# Tuning a minibinder against a PF14277 domain protein

The target is a PF14277 domain protein from Bacillota.

Target sequence: MSFNAFVGGVQPGGLTNDFEVKLLVCYLLDSLKQPLLFEQLGEIFQNTGLVNYFEFVEAVSELERTGQLTSSIQDGQQQLALTESGTVTAQTFYKTIPKSAREKALEEAKRLMEIQRCMDKVEITFAPATDGWTLRVVLRDIGSDLLDMSVFLPTEGECLRVKQQIESDPTSFYSRVLGLLMQE

Starting binder: SKLSSEMLEKILKQLIEALEYIIKVIEDPELREKIKEDIKRRIKKYKKFVKKFYNEIKSNPKYSEEIRELIKKAEKLRKEVLKLKKKLQ

Folding the sequences together gives this model.
Amino acid sequence: MSFNAFVGGVQPGGLTNDFEVKLLVCYLLDSLKQPLLFEQLGEIFQNTGLVNYFEFVEAVSELERTGQLTSSIQDGQQQLALTESGTVTAQTFYKTIPKSAREKALEEAKRLMEIQRCMDKVEITFAPATDGWTLRVVLRDIGSDLLDMSVFLPTEGECLRVKQQIESDPTSFYSRVLGLLMQE
Amino acid sequence: SKLSSEMLEKILKQLIEALEYIIKVIEDPELREKIKEDIKRRIKKYKKFVKKFYNEIKSNPKYSEEIRELIKKAEKLRKEVLKLKKKLQ
């Protein structure tokens, strides 16, 4: 094992080498052929357990400094894009990342992106009930509903807060609900 | 940018585990000498993260008691790391 490895806060089979973390970031962006939000990339690593959050933050900072990534602001969120140098890096060195880690990360990335493409139709309503309020969340896809749920909440204020929270990032909400239902 | 309570809890546990690993390395003479410069760099980095989260969470009533306990544990470990840091000279 490389003595440059740091294992704190990483799941078994995860990445502990700084170079591998930076390569995986470049690899995901290159493989998806589109920019990602910083928060989307962070969610991929948290959901897969492949990269410690703090090592991810450092890797992005270093890739920006050395010219493999650029950042911009899109709708108040940090968006990350590969430069030509970053693309060359990914295509040249991706095989140095363990295959199981590459596949796990890319599979999760594709899952989240597919959910995001399908979240254009989000309907959140609430109405008075006997002793509080019923909030209904409908997340639709072409040809079917992804989620249709009703939740009791004691006050209208809570319904407004929940509605706002879900509307700010419906993809993240749906992903976390699936995570609870299927695994921890 | 918004971190869910569940995501914040995960991140703070990772911070704690990273600090615990640093302590383990410092207390093992063989590992300590082999990765001395990397550990010094990571102490500096993780110290800054603990301070950032501590300042944000300690006085903010929106965070749960569970989240506050996690950052308090991280702060305790940060202090322990600084005491042990002398072994890295």

All structures and binding outcomes here come from computation, and none has been measured.

## 1. Phe49 to Leu

With Phe49 to Leu, predicted binding weakens sharply. In the parent sequence, this ring on the binder's second helix rests against target Phe54 and Val57. The variant cannot be placed reliably on the target, which suggests that a branched hydrophobic side chain is a poor substitute for a flat ring here. Phe49 stays.

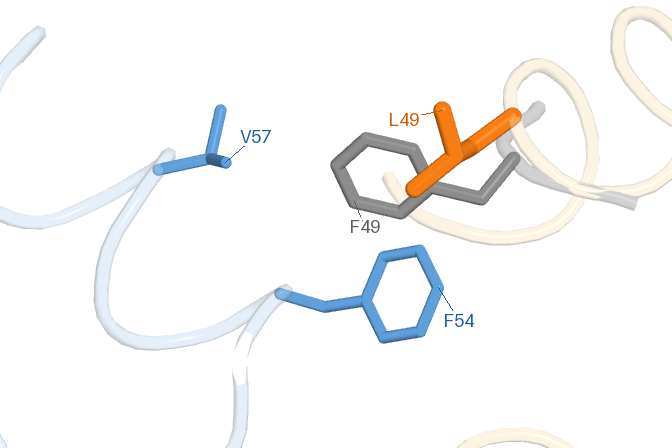
Phe49 to Leu, overlaid on the parent's pose near target Phe54 and Val57, with the old side chain gray, the new one orange and target residues blue. Here and below, any dashes link polar atoms that lie close in one sampled model; only those that persist from model to model count as bonds in the text.

## 2. Glu6 to Leu

With Glu6 to Leu, the binder's modelled hold on the target is essentially unchanged. Glu6, on the first helix, only grazes target Arg176, and leucine finds no lasting partner. The charge seems to contribute little in this pose. The mutation is not kept.

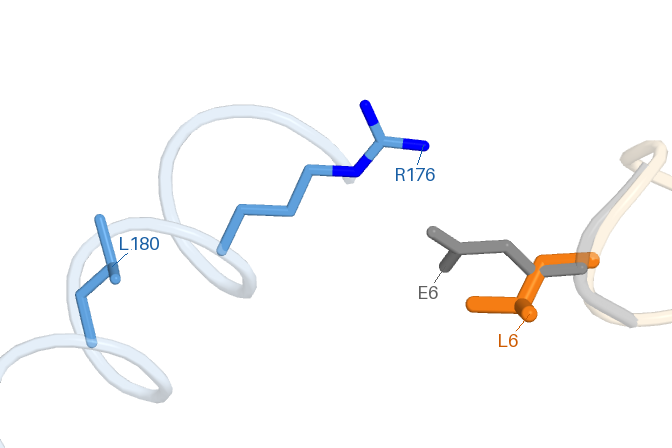
Glu6 to Leu beside target Arg176 and Leu180.

## 3. Lys2 to Arg, Glu17 to Lys and Phe49 to Leu

Carrying Lys2 to Arg, Glu17 to Lys and Phe49 to Leu, the binder is predicted to bind far worse than the parent sequence. In the parent, the backbone of Lys2 hydrogen-bonds to target Glu39, and Glu17 brushes target Gly8 and Gly9. The variant has no dependable pose and is dropped. Leu49 was damaging alone, so we learn little about the other mutations.

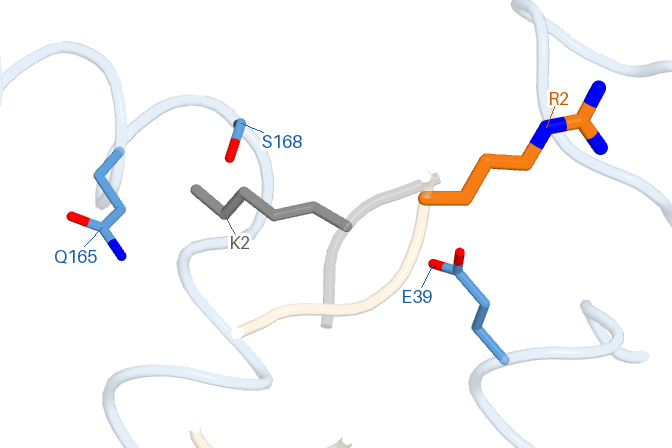
Lys2 to Arg, overlaid on the parent's pose near target Glu39, Gln165 and Ser168.

## 4. Leu15 to Trp and Tyr21 to Phe

With Leu15 to Trp and Tyr21 to Phe, this binder is expected to grip the target much worse. Both sit on the first helix, Leu15 against target Phe54 and Tyr21 against target Phe6 and Val7. No convincing complex emerges. Tryptophan may crowd the interface, or the tyrosine hydroxyl may matter; the pair cannot tell us which. Neither is kept.

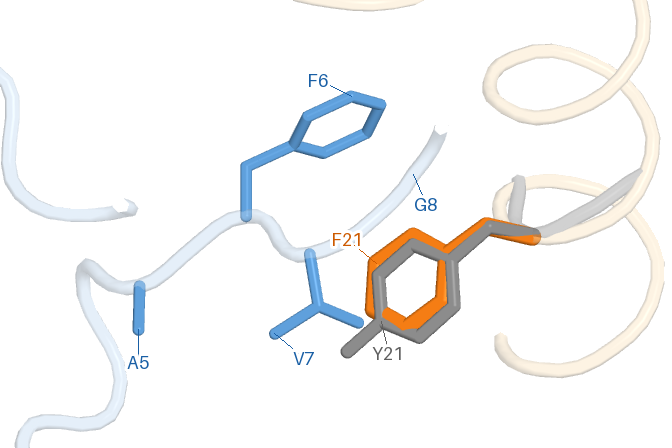
Tyr21 to Phe, overlaid on the parent's pose near target Ala5, Phe6, Val7 and Gly8.

## 5. Phe49 to His

With Phe49 to His, the modelled complex seems more tightly bound. Histidine gives up target Val57 but stays against target Phe54 and adds a hydrogen bond to target Glu58. Binder Lys45 loses its salt bridge to target Glu55. A polar ring plausibly suits this border between aromatic and acidic surface, keeping the flat shape that leucine lacked. This variant becomes the parent sequence.

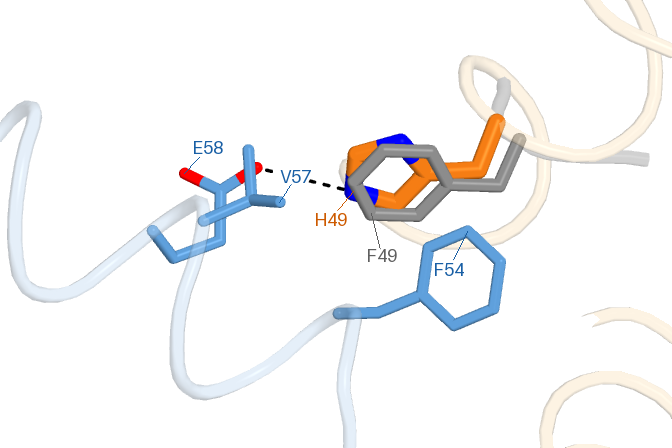
Phe49 to His with target Phe54, Val57 and Glu58.

## 6. Ile35 to Leu

With Ile35 to Leu, computed binding weakens. Ile35, on the second helix, touches target Phe3, and leucine does not sustain that contact. Binder Tyr21 also leaves target Val7, and His49 loses its hydrogen bond to target Glu58. Moving a side-chain branch apparently disturbs the fit some distance away. Ile35 stays.

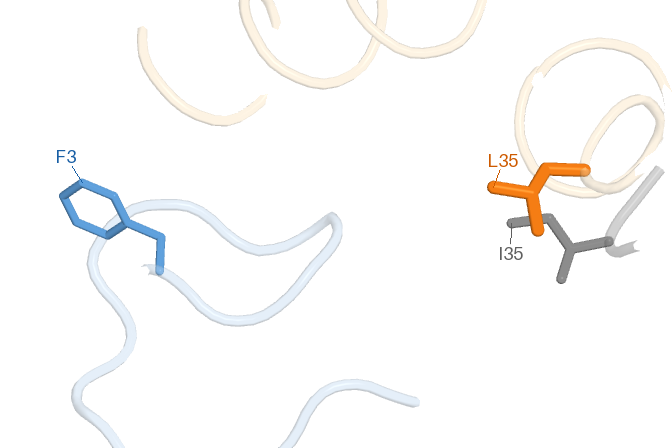
Ile35 to Leu beside target Phe3.

## 7. Lys45 to Leu

With Lys45 to Leu, the predicted hold on the target is about the same. This second-helix lysine forms a salt bridge with target Glu58, whereas leucine simply lies against target Glu55 and Glu58. The binder shifts: its Arg41 pairs with target Glu55, while its Ala18, Ile22 and Ile35 leave target Phe6 and Phe3. Gains and losses seem to cancel, and the parent is retained.

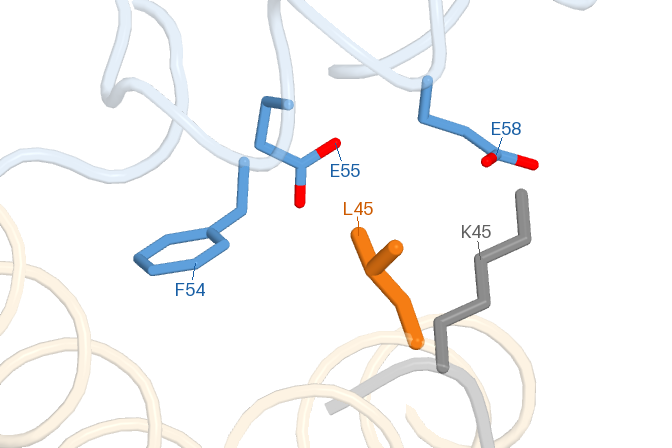
Lys45 to Leu near target Phe54, Glu55 and Glu58, with the parent overlaid on the new pose.

## 8. Lys10 to Gly and Tyr21 to Met

Carrying Lys10 to Gly and Tyr21 to Met, the binder is expected to bind worse than the parent sequence. Lys10 hydrogen-bonds to the backbone of target Gln46, which glycine hardly reaches. Met21 still meets target Phe6 but exchanges target Val7 for Ala5, and binder Ala18 and Tyr46 lose Phe6. Glycine also tends to destabilize helices, so either mutation could be responsible. Both are discarded.

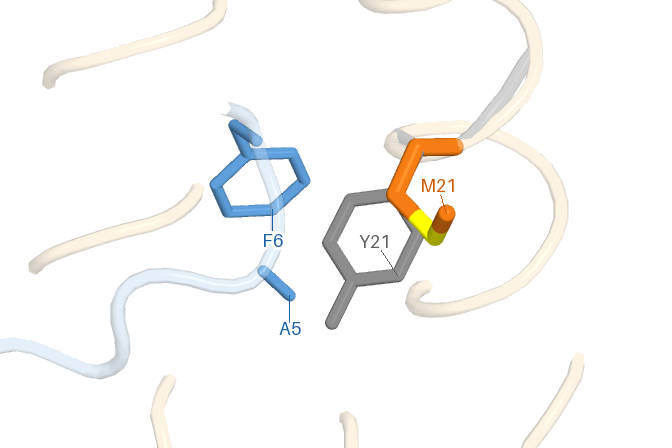
Tyr21 to Met near target Ala5 and Phe6, with the parent overlaid on the new pose.

## 9. Tyr21 to Glu and Arg42 to Ala

With Tyr21 to Glu and Arg42 to Ala, this binder grips the target far worse in the prediction. Both new residues still touch target Phe6. However, Glu21 loses target Val7 and puts a charge beside a hydrophobic ring, while Ala42, on the second helix, cannot make arginine's salt bridge to target Glu55. Either could be costly, and neither is kept.

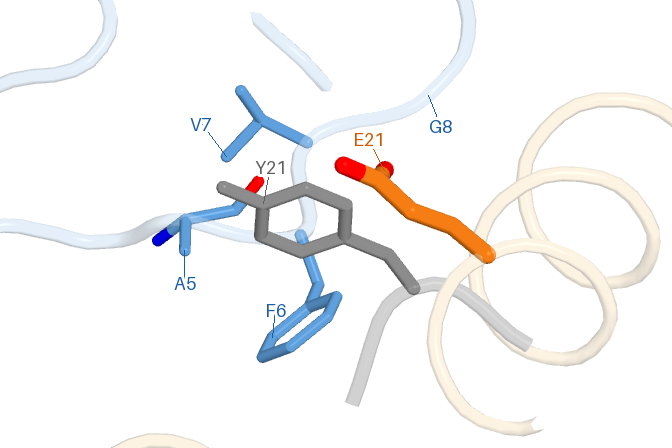
Tyr21 to Glu with target Ala5, Phe6, Val7 and Gly8.

## 10. Lys34 to Trp and His49 to Met

With Lys34 to Trp and His49 to Met, the computed complex seems much more loosely bound. In the parent, Lys34 leans on target Phe3, while His49 engages target Phe54 and Glu58. The variant's placement is uncertain, and it is dropped. Methionine lacks histidine's ring and hydrogen-bond donor, which fits the trouble with Leu49, but the bulky Trp34 may also contribute.

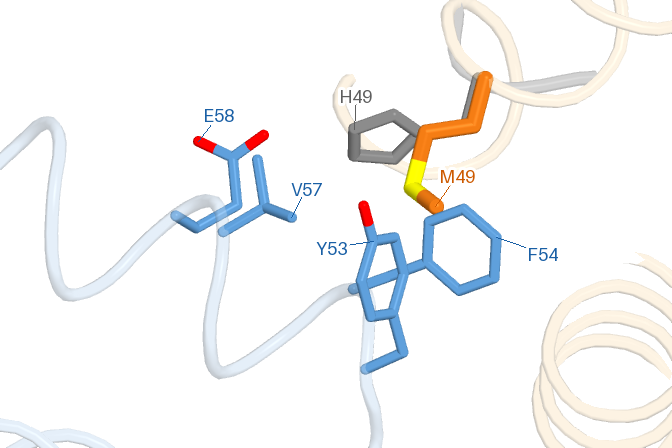
His49 to Met, overlaid on the parent's pose near target Tyr53, Phe54, Val57 and Glu58.

## 11. Arg42 to Lys

With Arg42 to Lys, predicted binding holds steady. Lysine preserves the salt bridge to target Glu55 and adds one to target Asp18, but gives up target Phe6. Binder Ile35 also loses target Phe3. Either positive side chain appears adequate beside these acids, and the parent is unchanged.

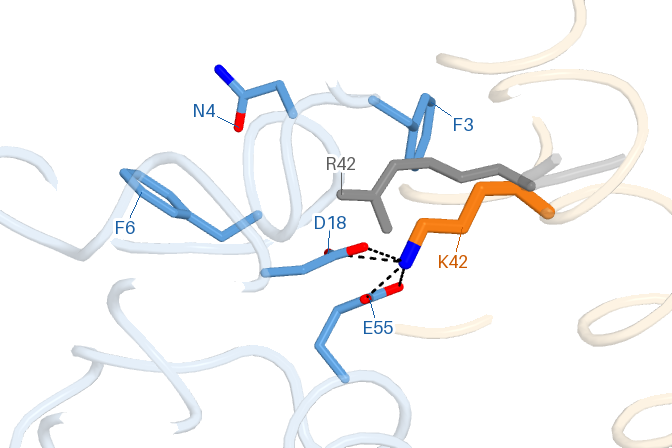
Arg42 to Lys with target Phe3, Asn4, Phe6, Asp18 and Glu55.

## 12. Leu3 to Tyr, Ile39 to Val and Arg42 to Lys

With Leu3 to Tyr, Ile39 to Val and Arg42 to Lys, the modelled hold on the target tightens. Neither Leu3, in the opening loop, nor Ile39, on the second helix, had a stable partner. Now Tyr3 lies against target Tyr53 and hydrogen-bonds to it, and Val39 reaches target Phe3. Lys42 runs along target Phe3, Asn4 and Phe6, hydrogen-bonding to Asn4 and pairing with Glu55.

The binder shifts, bringing its Met7 to target Gly42 and Tyr53 and taking its Tyr21 and Ile22 off target Phe6. Lys42 alone was neutral, so the gain probably needs at least one of the other mutations. All three enter the parent sequence.

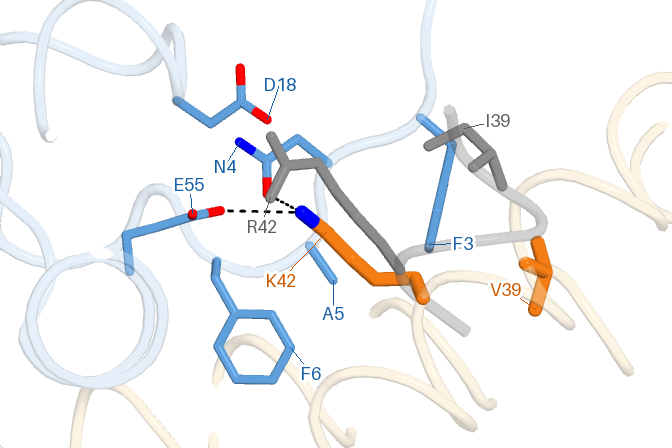
Arg42 to Lys and Ile39 to Val with target Phe3, Asn4, Phe6, Asp18 and Glu55.

## 13. Glu6 to Gln

Carrying Glu6 to Gln, the binder is predicted to bind worse than the parent sequence. Glutamine turns a glancing contact with target Arg176 into a hydrogen bond. Yet binder Met7 loses target Gly42 and Tyr53, and Gln14 loses its hydrogen bond to target Asn52. Since uncharged Leu6 was tolerated earlier, these losses may explain more than the missing charge does. Glu6 stays.

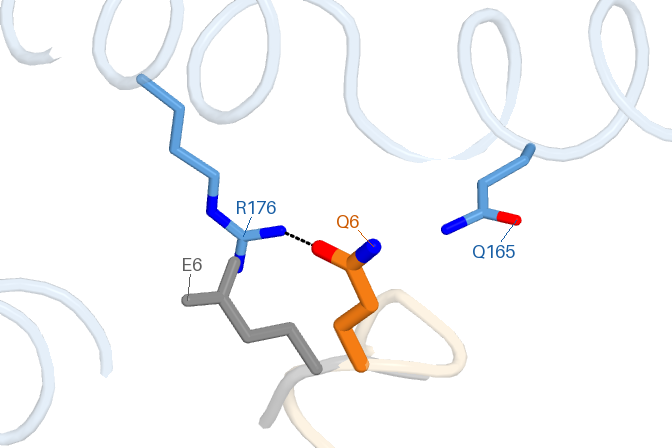
Glu6 to Gln beside target Gln165 and Arg176.

## 14. Gln14 to Arg, Tyr21 to Met and Val39 to Ile

With Gln14 to Arg, Tyr21 to Met and Val39 to Ile, this binder is expected to grip the target far worse. In the parent, Gln14 nestles against target Gly8 and Gly9 and hydrogen-bonds to target Gln46, Asn52 and the Tyr53 backbone. Tyr21 touches target Phe3 and Ala5, and Val39 also meets Phe3. The variant has no trustworthy pose and is discarded. Arginine may be too long for glutamine's niche, though its effect is not isolated.

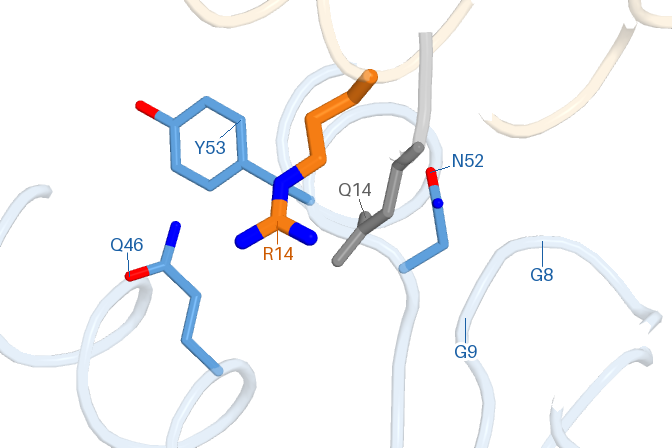
Gln14 to Arg with target Gly8, Gly9, Gln46, Asn52 and Tyr53.

## 15. Ile11 to Val, Lys42 to Tyr and Phe53 to Trp

With Ile11 to Val, Lys42 to Tyr and Phe53 to Trp, the predicted complex seems far more loosely bound. The pose shifts, although Val11 retains isoleucine's contacts with target Tyr53 and Phe54. Tyr42 touches target Phe3 and Phe6 but loses the polar links to target Asn4 and Glu55. Binder Trp53 leaves target Phe54 and only skims target Tyr53. The lost charge and the larger ring are both suspects. None of the mutations is kept.

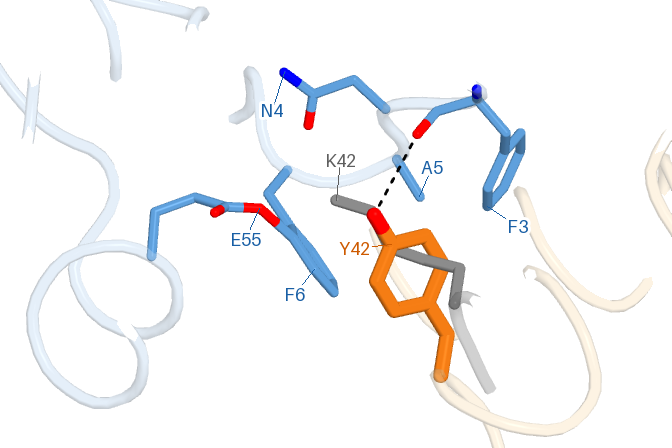
Lys42 to Tyr with target Phe3, Asn4, Ala5, Phe6 and Glu55.

## 16. Asp38 to Lys and Lys45 to Leu

With Asp38 to Lys and Lys45 to Leu, computed binding improves. Asp38, on the second helix, scarcely touches the target's first residues, whereas the longer lysine reaches target Phe6. Leu45 trades a salt bridge to target Glu62 for contact with target Phe54, while staying beside Glu58. As the pose shifts, binder Tyr21 and Ile22 return to target Phe6, Ala18 leaves it, and Gln14 gains target Phe54.

Better coverage of these rings may explain the gain. Leu45 was neutral in an earlier parent, so it may need Lys38 or the intervening mutations. Both are carried forward.

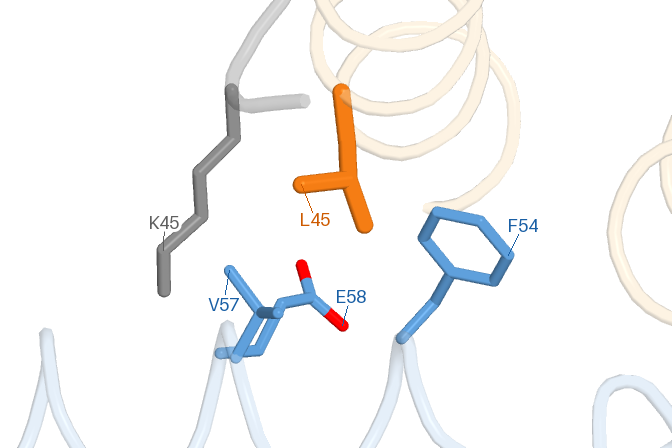
Lys45 to Leu near target Phe54, Val57 and Glu58, with the parent overlaid on the new pose.

## 17. Lys2 to Arg and Gln14 to Phe

With Lys2 to Arg and Gln14 to Phe, the predicted hold on the target loosens greatly. In the parent, Lys2 rests on target Glu39, and Gln14 bonds to target Gln46, Asn52 and Tyr53. No reliable pose is found, and the variant is dropped. Phenylalanine cannot supply those hydrogen bonds, making it the likelier cause, but Arg2 has not been tested alone.

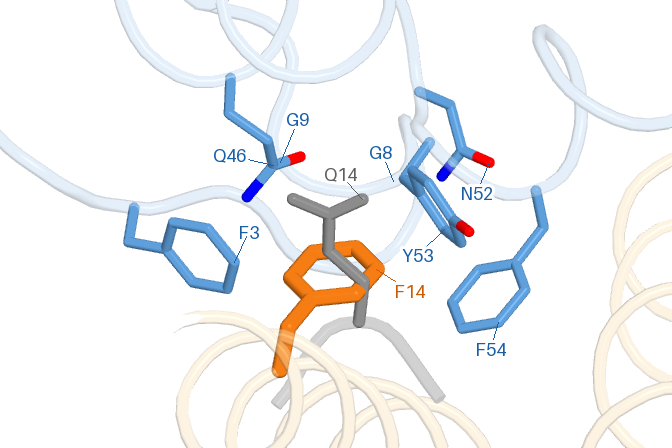
Gln14 to Phe with target Gly8, Gly9, Gln46, Asn52, Tyr53 and Phe54.

## 18. Tyr21 to Ala and Glu65 to Lys

Carrying Tyr21 to Ala and Glu65 to Lys, the binder is expected to bind far worse than the parent sequence. Ala21 still touches target Phe6 but loses target Ala5, and binder Lys38 and Tyr46 come away from Phe6. Position 65, on the third helix, has no persistent target contact with either residue. This points to the missing tyrosine, though an indirect charge effect remains possible. Neither is kept.

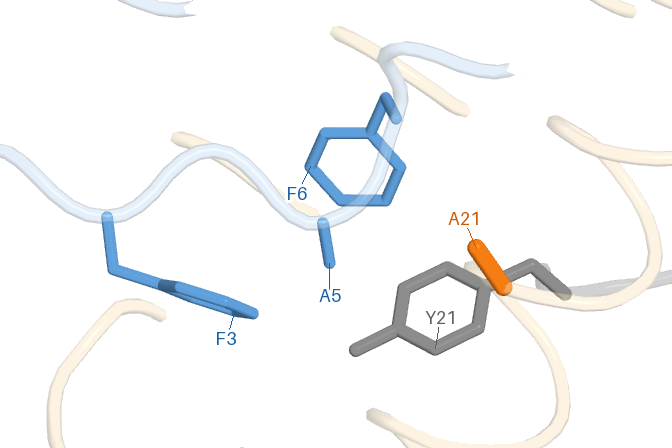
Tyr21 to Ala with target Phe3, Ala5 and Phe6.

## What the target wants

Variant 16 is the best overall, with a confidently modelled interface and far better predicted binding than the start. It carries Leu3 to Tyr, Asp38 to Lys, Ile39 to Val, Arg42 to Lys, Lys45 to Leu and Phe49 to His.

Final binder: SKYSSEMLEKILKQLIEALEYIIKVIEDPELREKIKEKVKRKIKLYKKHVKKFYNEIKSNPKYSEEIRELIKKAEKLRKEVLKLKKKLQ

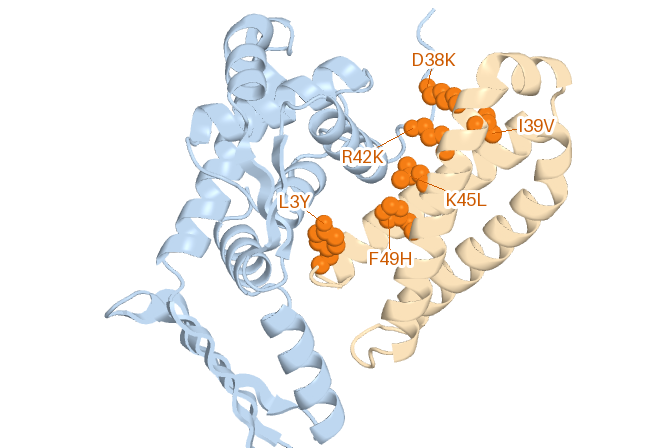
The final complex, with the target pale blue, the binder pale orange and side chains that differ from the start as orange spheres.

The predictions favor covering the target's aromatic rings with hydrocarbon, including the long stems of lysines. Binder Ile11, Leu15, Leu45, Tyr46 and His49 surround target Phe54. Binder Tyr21, Ile22, Lys38, Lys42 and Tyr46 cover target Phe6, while Tyr3 and Ile11 meet target Tyr53.

They also favor well-placed polar groups: glutamine at binder position 14 for target Gln46, Asn52 and the Tyr53 backbone, and a positive side chain at 42 for target Glu55. Position 49 prefers a ring, with histidine the best tried and the only mutation to improve predicted binding alone.

The predictions argue against Leu49, Leu35 and Gln6 in the binder, each unfavorable as a single mutation. Replacing Gln14 or Tyr21, or removing the charge at 42, also fares poorly, though always alongside other mutations. A new hydrogen bond or salt bridge seems to help only when the rest of the interface stays well fitted.